# Reshaping a nanobody against a Geobacillus heme-degrading monooxygenase

The target is a heme-degrading monooxygenase from Geobacillus, possibly just one domain of it. Its binding site spans beta strands, neighbouring helices and nearby loops.

Target sequence: MTAMYLVANEIRVKKGFASQLVKRFEERKGIEKAPGFVRLDILVNEQPNNYDEVRVCTMWETKDAFIGWTKSEAFRKAHDQRGKAPLDYVLGNQMYAYEVALTFGG

The binder is a 118-residue nanobody, which starts as: QVQLQESGGGLVQAGGSLRLSCAASGYAFSLYIMGWYRQAPGKEREFVAAIYIDGSTDYADSVKGRFTISRDNAKNTVYLQMNSLKPEDTAVYYCAASNPFISEIKYWGQGTQVTVSS

Folding the sequences together gives this model.
């Protein structure tokens, strides 16, 4: 069996703007129906003085499931977003990818 | 944080070729969808080509068959091979990296000028 796969997007936003970014994920926009999708967690850390962190964590049955989602028609159309304004409150992001070594849950 | 720098632009006669490079800095380059866009004077920036995480590609109709996008994840670099250049290809070419989770988070390079003389 291939390992489950977790992709995390660490997003730094201007201090006080975490809730605005979180609201954008209230509609899942089809990711929840993608083959091999396991779950989405949106995590908030407001401890830093100069920014808030929002971490978007997606878990997939396999790496190929994640890659398949990035090839979907809905996803590709979203990435051809000419004319859309950037999110002025986003300071930057970093992505991380993991094979899930162990998971325990109920 | 991804930072992008294009190179390889210049002046070329119609029918000629150029290869653009885009060096990326930052982590997890292989998780970004990479693309090339161009903007001619007085026009909107337009899509040219994209290369997805699995290596599959997409092209604007106006460049299909003439341009080839490729990526080298080990070197954090994306390329645009431009063959059979036409004066209509004259533009500033921009490299872009698209975030797979939030489509509005897109990183752009500074651009490189391509000028095709007739």
């Amino acid at each position: 069996m291939t390992a489950m796969y977790l992709v995390a997007n660490e997003i730094r936003v201007k201090k006080g703007f975490a809730s605005q970014l979180v609201k954008r994920f209230e509609e899942r926009k089809g990711i929840e129906k993608a083959p091999g999708f396991v779950r989405l967690d949106i995590l908030v850390n407001e401890q830093p003085n100069n920014y808030d962190e929002v971490r978007v964590c997606t878990m997939w049955e396999t790496k190929d499931a994640f890659i398949g989602w990035t090839k979907s028609e809905a996803f590709r159309k979203a990435h051809d977003q000419r004319g859309k304004a950037p999110l002025d409150y986003v300071l930057g992001n970093q992505m991380y990818a993991y094979e899930v070594a162990l998971t325990f849950g109920g | 944080q991804v930072q992008l720098q294009e190179s390889g632009g210049g002046l070329v006669q119609a029918g000629g070729s150029l290869r653009l490079s885009c060096a990326a800095s930052g982590y997890a380059f292989s998780l970004y969808i990479m693309g090339w866009y161009r903007q001619a004077p007085g026009k909107e920036r337009e899509f040219v080509a994209a290369i997805y995480i699995d290596g599959s590609t997409d092209y604007a109709d106006s460049v299909k068959g003439r341009f080839t996008i490729s990526r080298d994840n080990a070197k954090n670099t994306v390329y645009l091979q431009m063959n059979s250049l036409k004066p209509e290809d004259t533009a500033v070419y921009y490299c872009a990296a698209s975030n797979p989770f939030i489509s509005e988070i897109k990183y752009w390079g500074q651009g490189t000028q391509v000028t095709v003389s007739s």

Numbering runs sequentially along each chain, not by an antibody scheme. Every structure and outcome here is computed, and none is measured. Each round swaps binder residues in the current lead and is judged against it.

## Round 1: E104K

Predicted binding is reduced. In CDR3, E104 forms a salt bridge with target R24 and rests against K84 and L87. Lysine there might be repelled, but the variant cannot be placed reliably enough to tell. The starting design remains the lead.

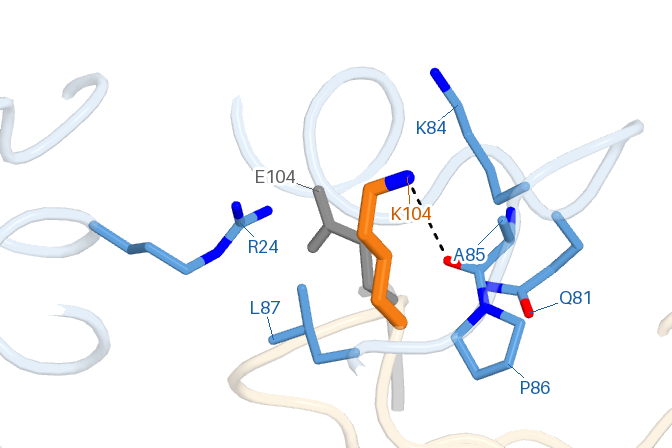
E104K near target R24, K84 and L87, with the old side chain gray, the new one orange and target residues blue. In every panel, a dashed line is a polar contact in that particular model; the text goes by what most predictions agree on, which may be fewer bonds.

## Round 2: Y32W/I53V/F101V/I102L

Predicted binding is essentially unchanged. W32 in CDR1 loses tyrosine's hydrogen bond to target N93, and V53 in CDR2 leaves T70. In CDR3, V101 trades target T58, W69 and M95 for V56, while L102 keeps only F25. New salt bridges elsewhere may compensate. The swaps are not kept.

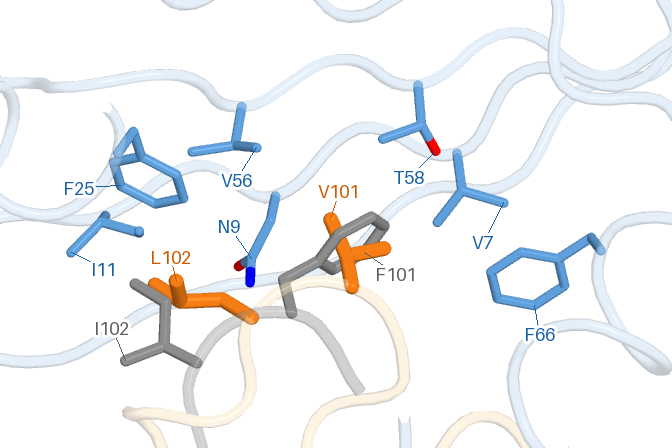
F101V/I102L among target V7, N9, F25 and V56.

## Round 3: I53H/S103Y

The modelled interaction gets weaker, and the swaps are dropped. I53 lay against target T70, while S103 only grazed A78 and Q81. Both become aromatic, but with the resulting pose uncertain, neither can be singled out.

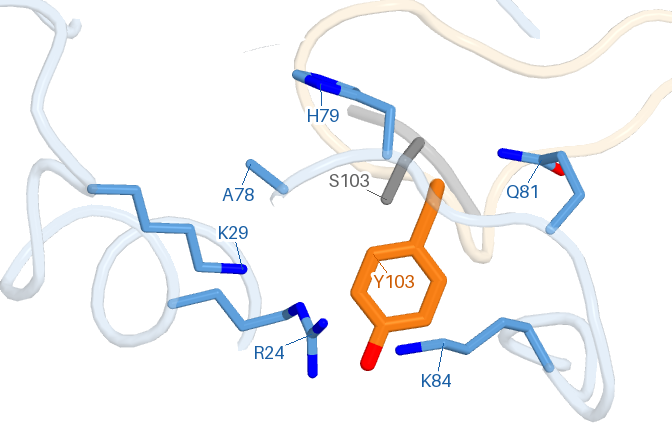
S103Y near target A78, H79 and Q81.

## Round 4: Y52L/F101L/I102F/S103P

Predicted affinity rises, making this the current lead. L101 sits on target V7, A8, N9 and W69, giving up T58 and M95. F102 retains isoleucine's partners, target I11, L21 and F25, and adds L87 and V90. P103 settles against target A78 and H79, and L52 against K71. Broader nonpolar packing plausibly outweighs the hydrogen bonds lost from binder Y32 and S56, though the credit is shared.

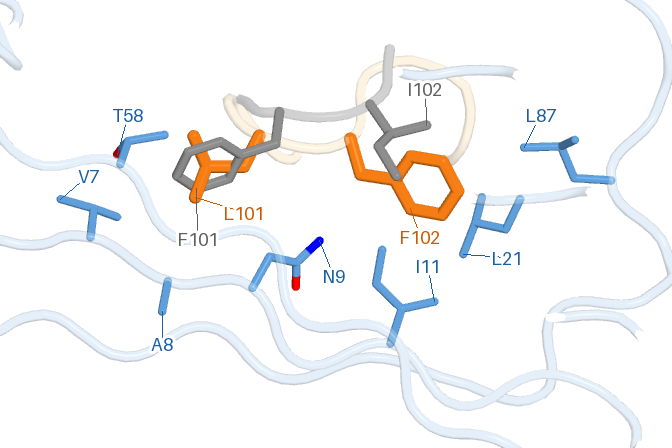
F101L/I102F among target V7, N9, I11, L21 and L87.

## Round 5: Y32I/I53T/L101W/P103W

The modelled interface deteriorates sharply, and the lead stands. Y32 and I53 had covered target M95 and F66. Tryptophans may be too bulky for the spaces L101 and P103 filled, but no dependable pose confirms this.

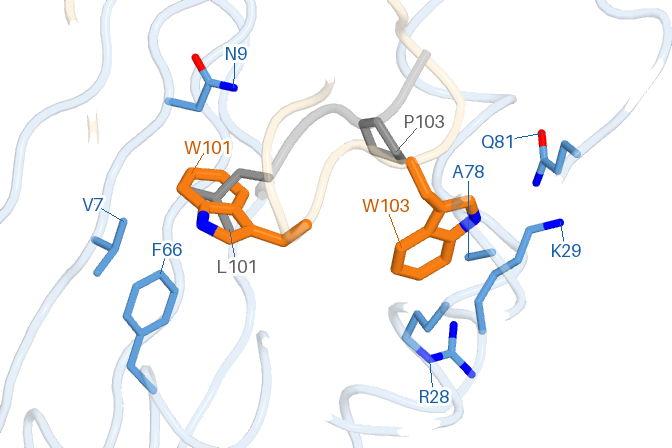
L101W/P103W near target V7, N9, F66 and A78.

## Round 6: Y27K/I53L/P100G/P103A

Predicted affinity falls, so nothing carries forward. Y27 lay along target Q94 and Y96, and P100 against F66, F75 and M95. Removing both prolines could loosen CDR3 and cost packing, though the variant's placement is unresolved.

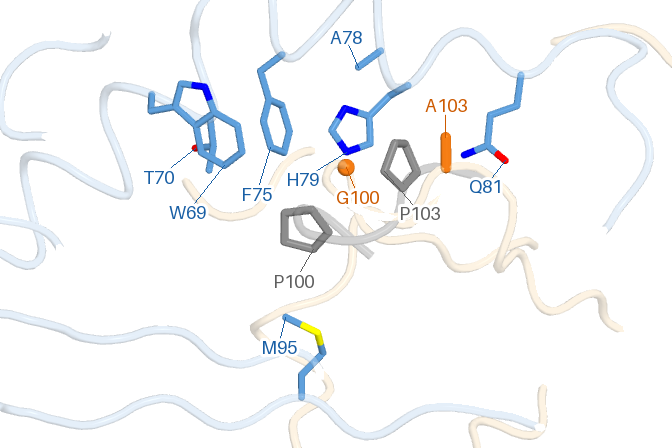
P100G/P103A near target F75, A78, H79 and M95.

## Round 7: I53L/S98I

Predicted binding improves, and both swaps join the lead. L53 meets target F66 as isoleucine did, while I98 presses on H79, which serine hardly reached. Binder L101 also picks up target M95. Added hydrophobic contact is a reasonable explanation, but the swaps are not tested separately.

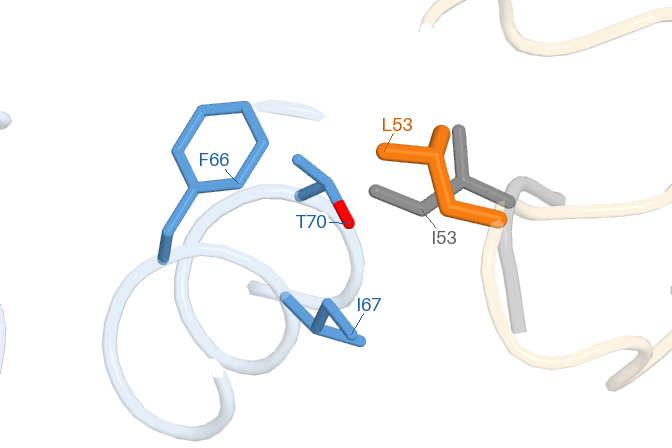
I53L beside target F66, I67 and T70.

## Round 8: I105G

The modelled interaction gets stronger, and G105 is kept. Isoleucine leaned on target N93, which glycine only brushes. Meanwhile, binder P100 gains a backbone hydrogen bond to target H79, L101 gains W69 and F102 gains V90, although I98 leaves H79. Removing the side chain may let CDR3 seat better.

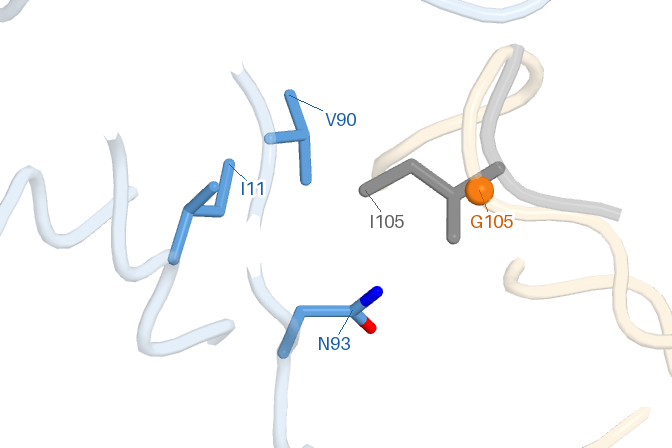
I105G near target I11, V90 and N93.

## Round 9: Y32R/L52G/S56N/P103Q

Predicted binding is reduced, leaving the lead in place. R32 only skims target M95, which tyrosine covered. G52 lets go of target K71 as N56 takes it up, and Q103 retains H79. Lost nonpolar contact may contribute.

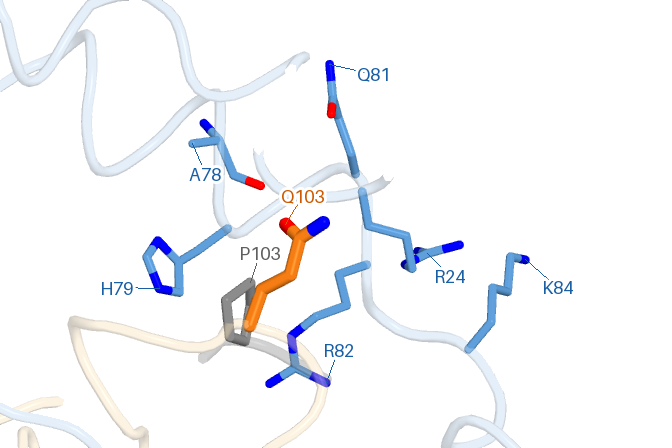
P103Q near target A78, H79 and Q81.

## Round 10: D54Q/E104S

Predicted affinity falls steeply, and the pair is discarded. Q54 still touches target I67 but loses aspartate's salt bridge to K71, while S104 loses the bridge to R24. Both acids faced basic partners, and this round cannot separate their contributions.

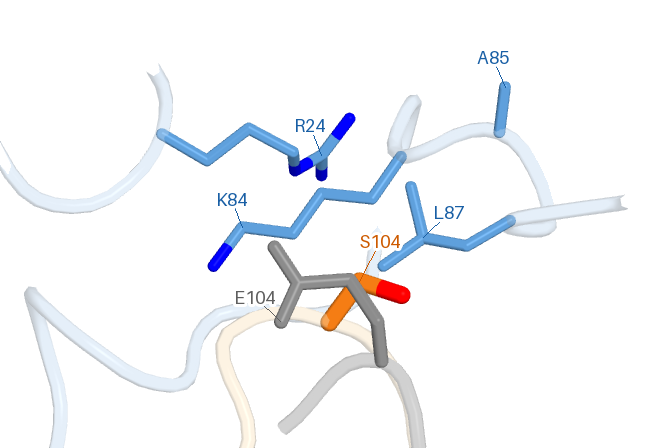
E104S near target R24, K84 and L87.

## Round 11: P103T/E104D/G105L/K106V

The modelled interface deteriorates, and the lead holds. D104 forms salt bridges with target R24 and K84, T103 and V106 engage Q81, and L105 makes only glancing contact. However, binder N99 and P100 lose hydrogen bonds to target N93 and H79. The extra charge pairing apparently cannot offset a disturbed loop.

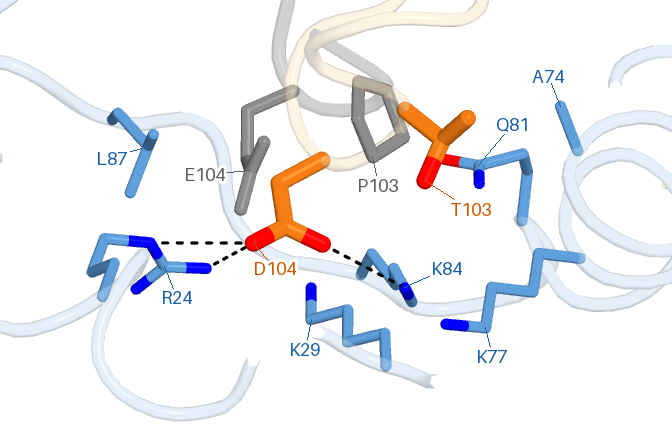
E104D/P103T near target R24, Q81 and K84.

## Round 12: L31I/N99D

The modelled interaction gets much weaker, and neither swap stays. I31 keeps leucine's contacts with target M95, Y96 and A97. D99 keeps asparagine's hydrogen bonds to target N9 and N93, so lost contacts do not explain the drop. Burying a charge could be costly, and binder K106 now approaches the like-charged target R82.

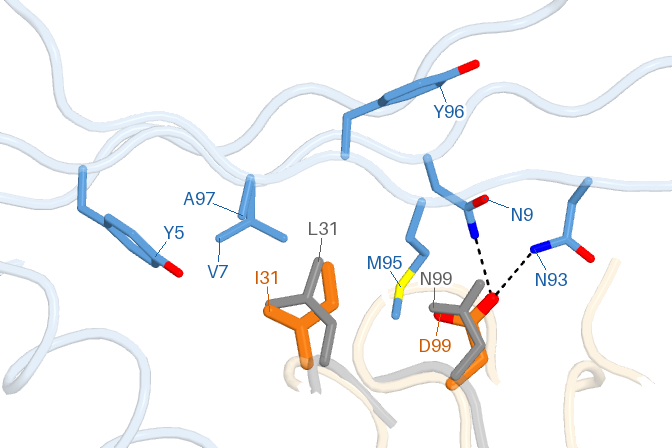
N99D/L31I among target N9, N93, M95 and Y96.

## Round 13: L52T/D54Q/P100L/F102T

Predicted binding is greatly reduced, so the lead is retained. The swaps remove D54's salt bridge to target K71, P100's ring against F66 and F75, and F102's aromatic bulk beside I11 and L21. No trustworthy pose emerges to show which matters most.

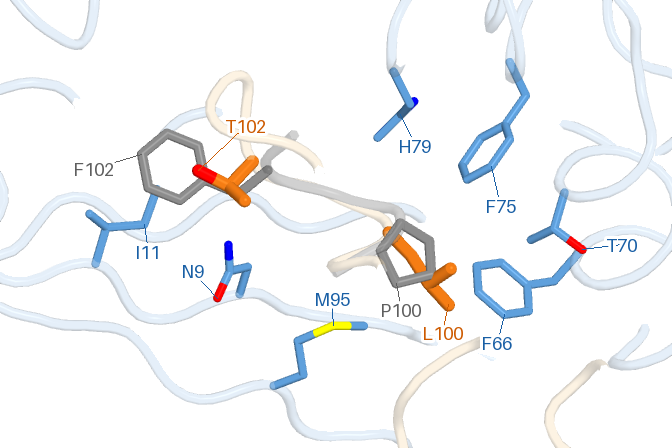
P100L/F102T near target I11, F66, F75 and M95.

## Round 14: L52Y/E104K

Predicted affinity rises, and this becomes the current lead. The restored Y52 lies against target K71, as leucine did. Binder S56 gains a hydrogen bond to K71, while A28 and I33 gain target M95 and T70. K104 abandons the bridge to target R24 and makes little contact.

E104K alone lowered predicted binding in round 1, so its effect seems to depend on the surrounding residues. Here the bridge is dispensable, though lysine itself may not be the source of the gain.

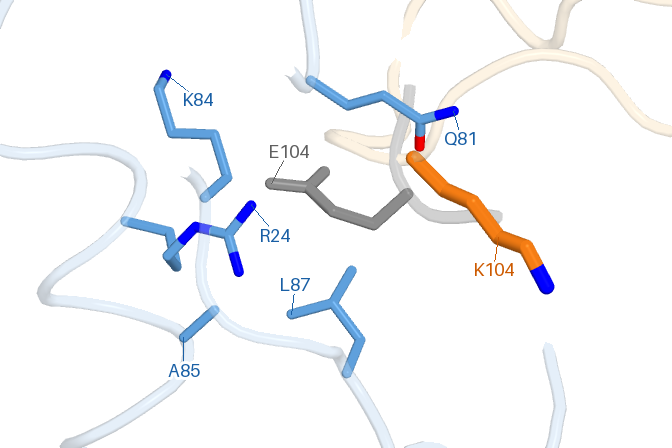
E104K near target R24, Q81, K84 and L87.

## Round 15: I33T/I98L/P100W/P103A

The modelled interface deteriorates badly, and the set is dropped. W100 reaches further than proline, adding target V7, T58 and W69, and L98 adds H79. But T33 loosens from target T70 and F75, A103 leaves F25, and binder N99 loses N93 and M95. The large ring may displace its neighbours.

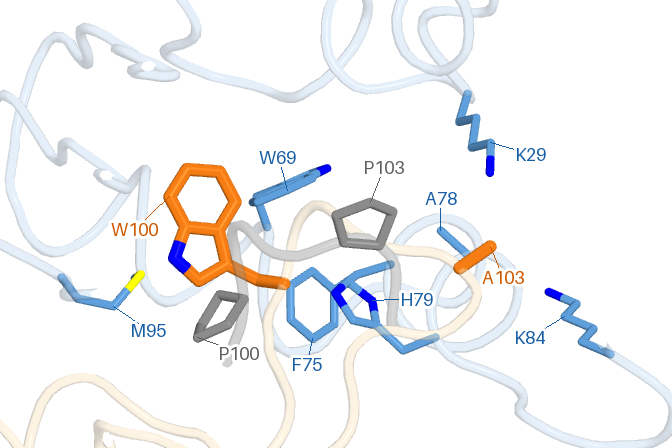
P100W/P103A near target W69, F75, H79 and M95.

## Round 16: A28I

Predicted binding is reduced, so alanine stays. A28 fits against target M95, whereas isoleucine merely grazes Q94 and M95, and binder Y27 loses its packing on Q94. The branched side chain probably nudges CDR1 off this strand.

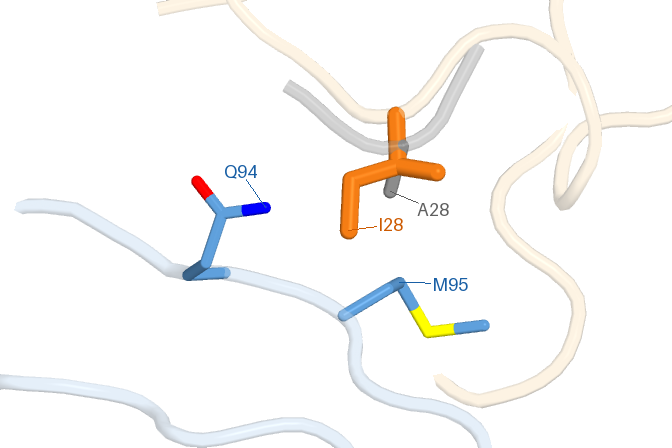
A28I beside target Q94 and M95.

## Round 17: P100Q/G105D

Predicted affinity drops markedly, and the lead is unchanged. Q100 keeps target F66, T70 and F75 but loses M95 and the backbone hydrogen bond to H79, while D105 finds no lasting partner. Binder L101 also loses its backbone bond to target N9. A flexible, polar residue probably suits this aromatic patch poorly, though D105 may share the blame.

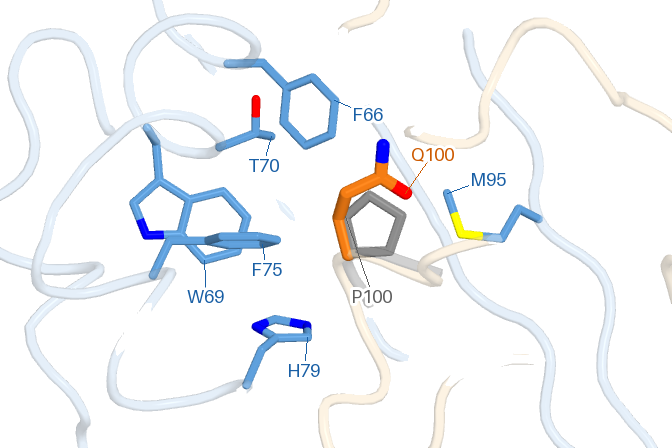
P100Q among target F66, F75, H79 and M95.

## Round 18: N99S

The modelled interaction becomes far weaker, and N99 is retained. Serine hydrogen-bonds to target N9 as well as N93, but loses asparagine's packing on M95. Binder Y32 also leaves target M95, I33 leaves T70, and P100 loses its bond to H79. Together with round 12, this suggests that both asparagine's size and its neutrality matter.

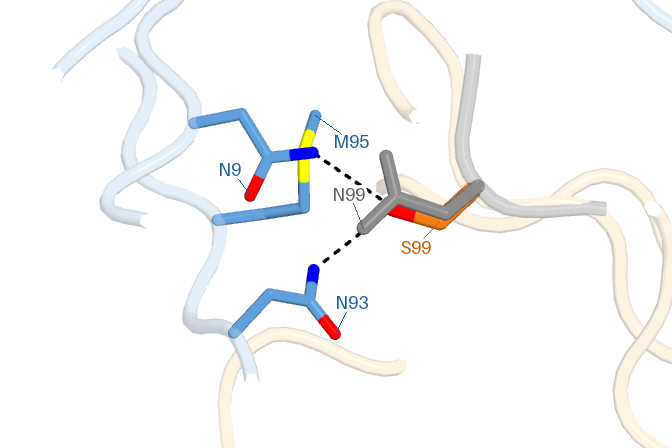
N99S beside target N9, N93 and M95.

## What this target wants

The best design is the round 14 lead, carrying I53L/S98I/F101L/I102F/S103P/E104K/I105G. Its predicted binding is much improved over the start, and its interface is modelled with confidence.

Final sequence: QVQLQESGGGLVQAGGSLRLSCAASGYAFSLYIMGWYRQAPGKEREFVAAIYLDGSTDYADSVKGRFTISRDNAKNTVYLQMNSLKPEDTAVYYCAAINPLFPKGKYWGQGTQVTVSS

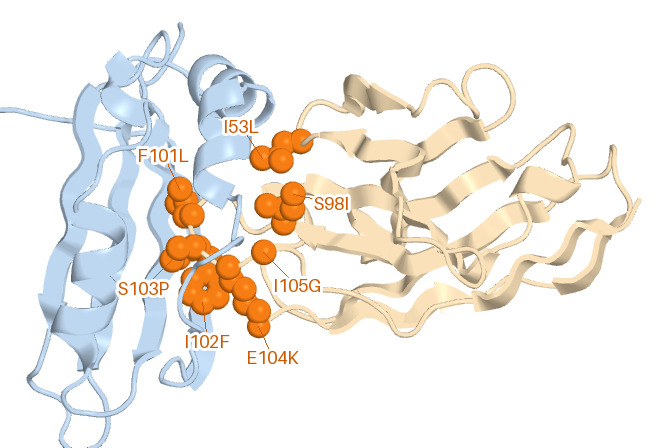
The whole final complex, with the target pale blue, the binder pale orange and side chains that differ from the start as orange spheres.

The predictions favor a largely hydrophobic CDR3 tip. Binder P100 fits target F66, T70, F75 and M95, L101 covers V7, A8, N9 and W69, and aromatic F102 covers I11, L87 and V90. Nonpolar I98 and P103 flank them, on target F75 and F25. Most of these preferences come from grouped swaps.

Single swaps give the clearest evidence, favoring asparagine at binder 99 against target N93 and M95, glycine at 105, and a small alanine at 28. The favored design also keeps CDR1's L31 and Y32 on target M95. In CDR2, L53 covers target F66 and I67, while Y52, acidic D54 and S56 surround K71.

The predictions discourage replacing binder P100, N99 or D54, and every set placing tryptophan in the CDR3 tip fares poorly. Charge at 104 needs judging in context. An added salt bridge or hydrogen bond appears to be worth little when it comes with a less well seated loop.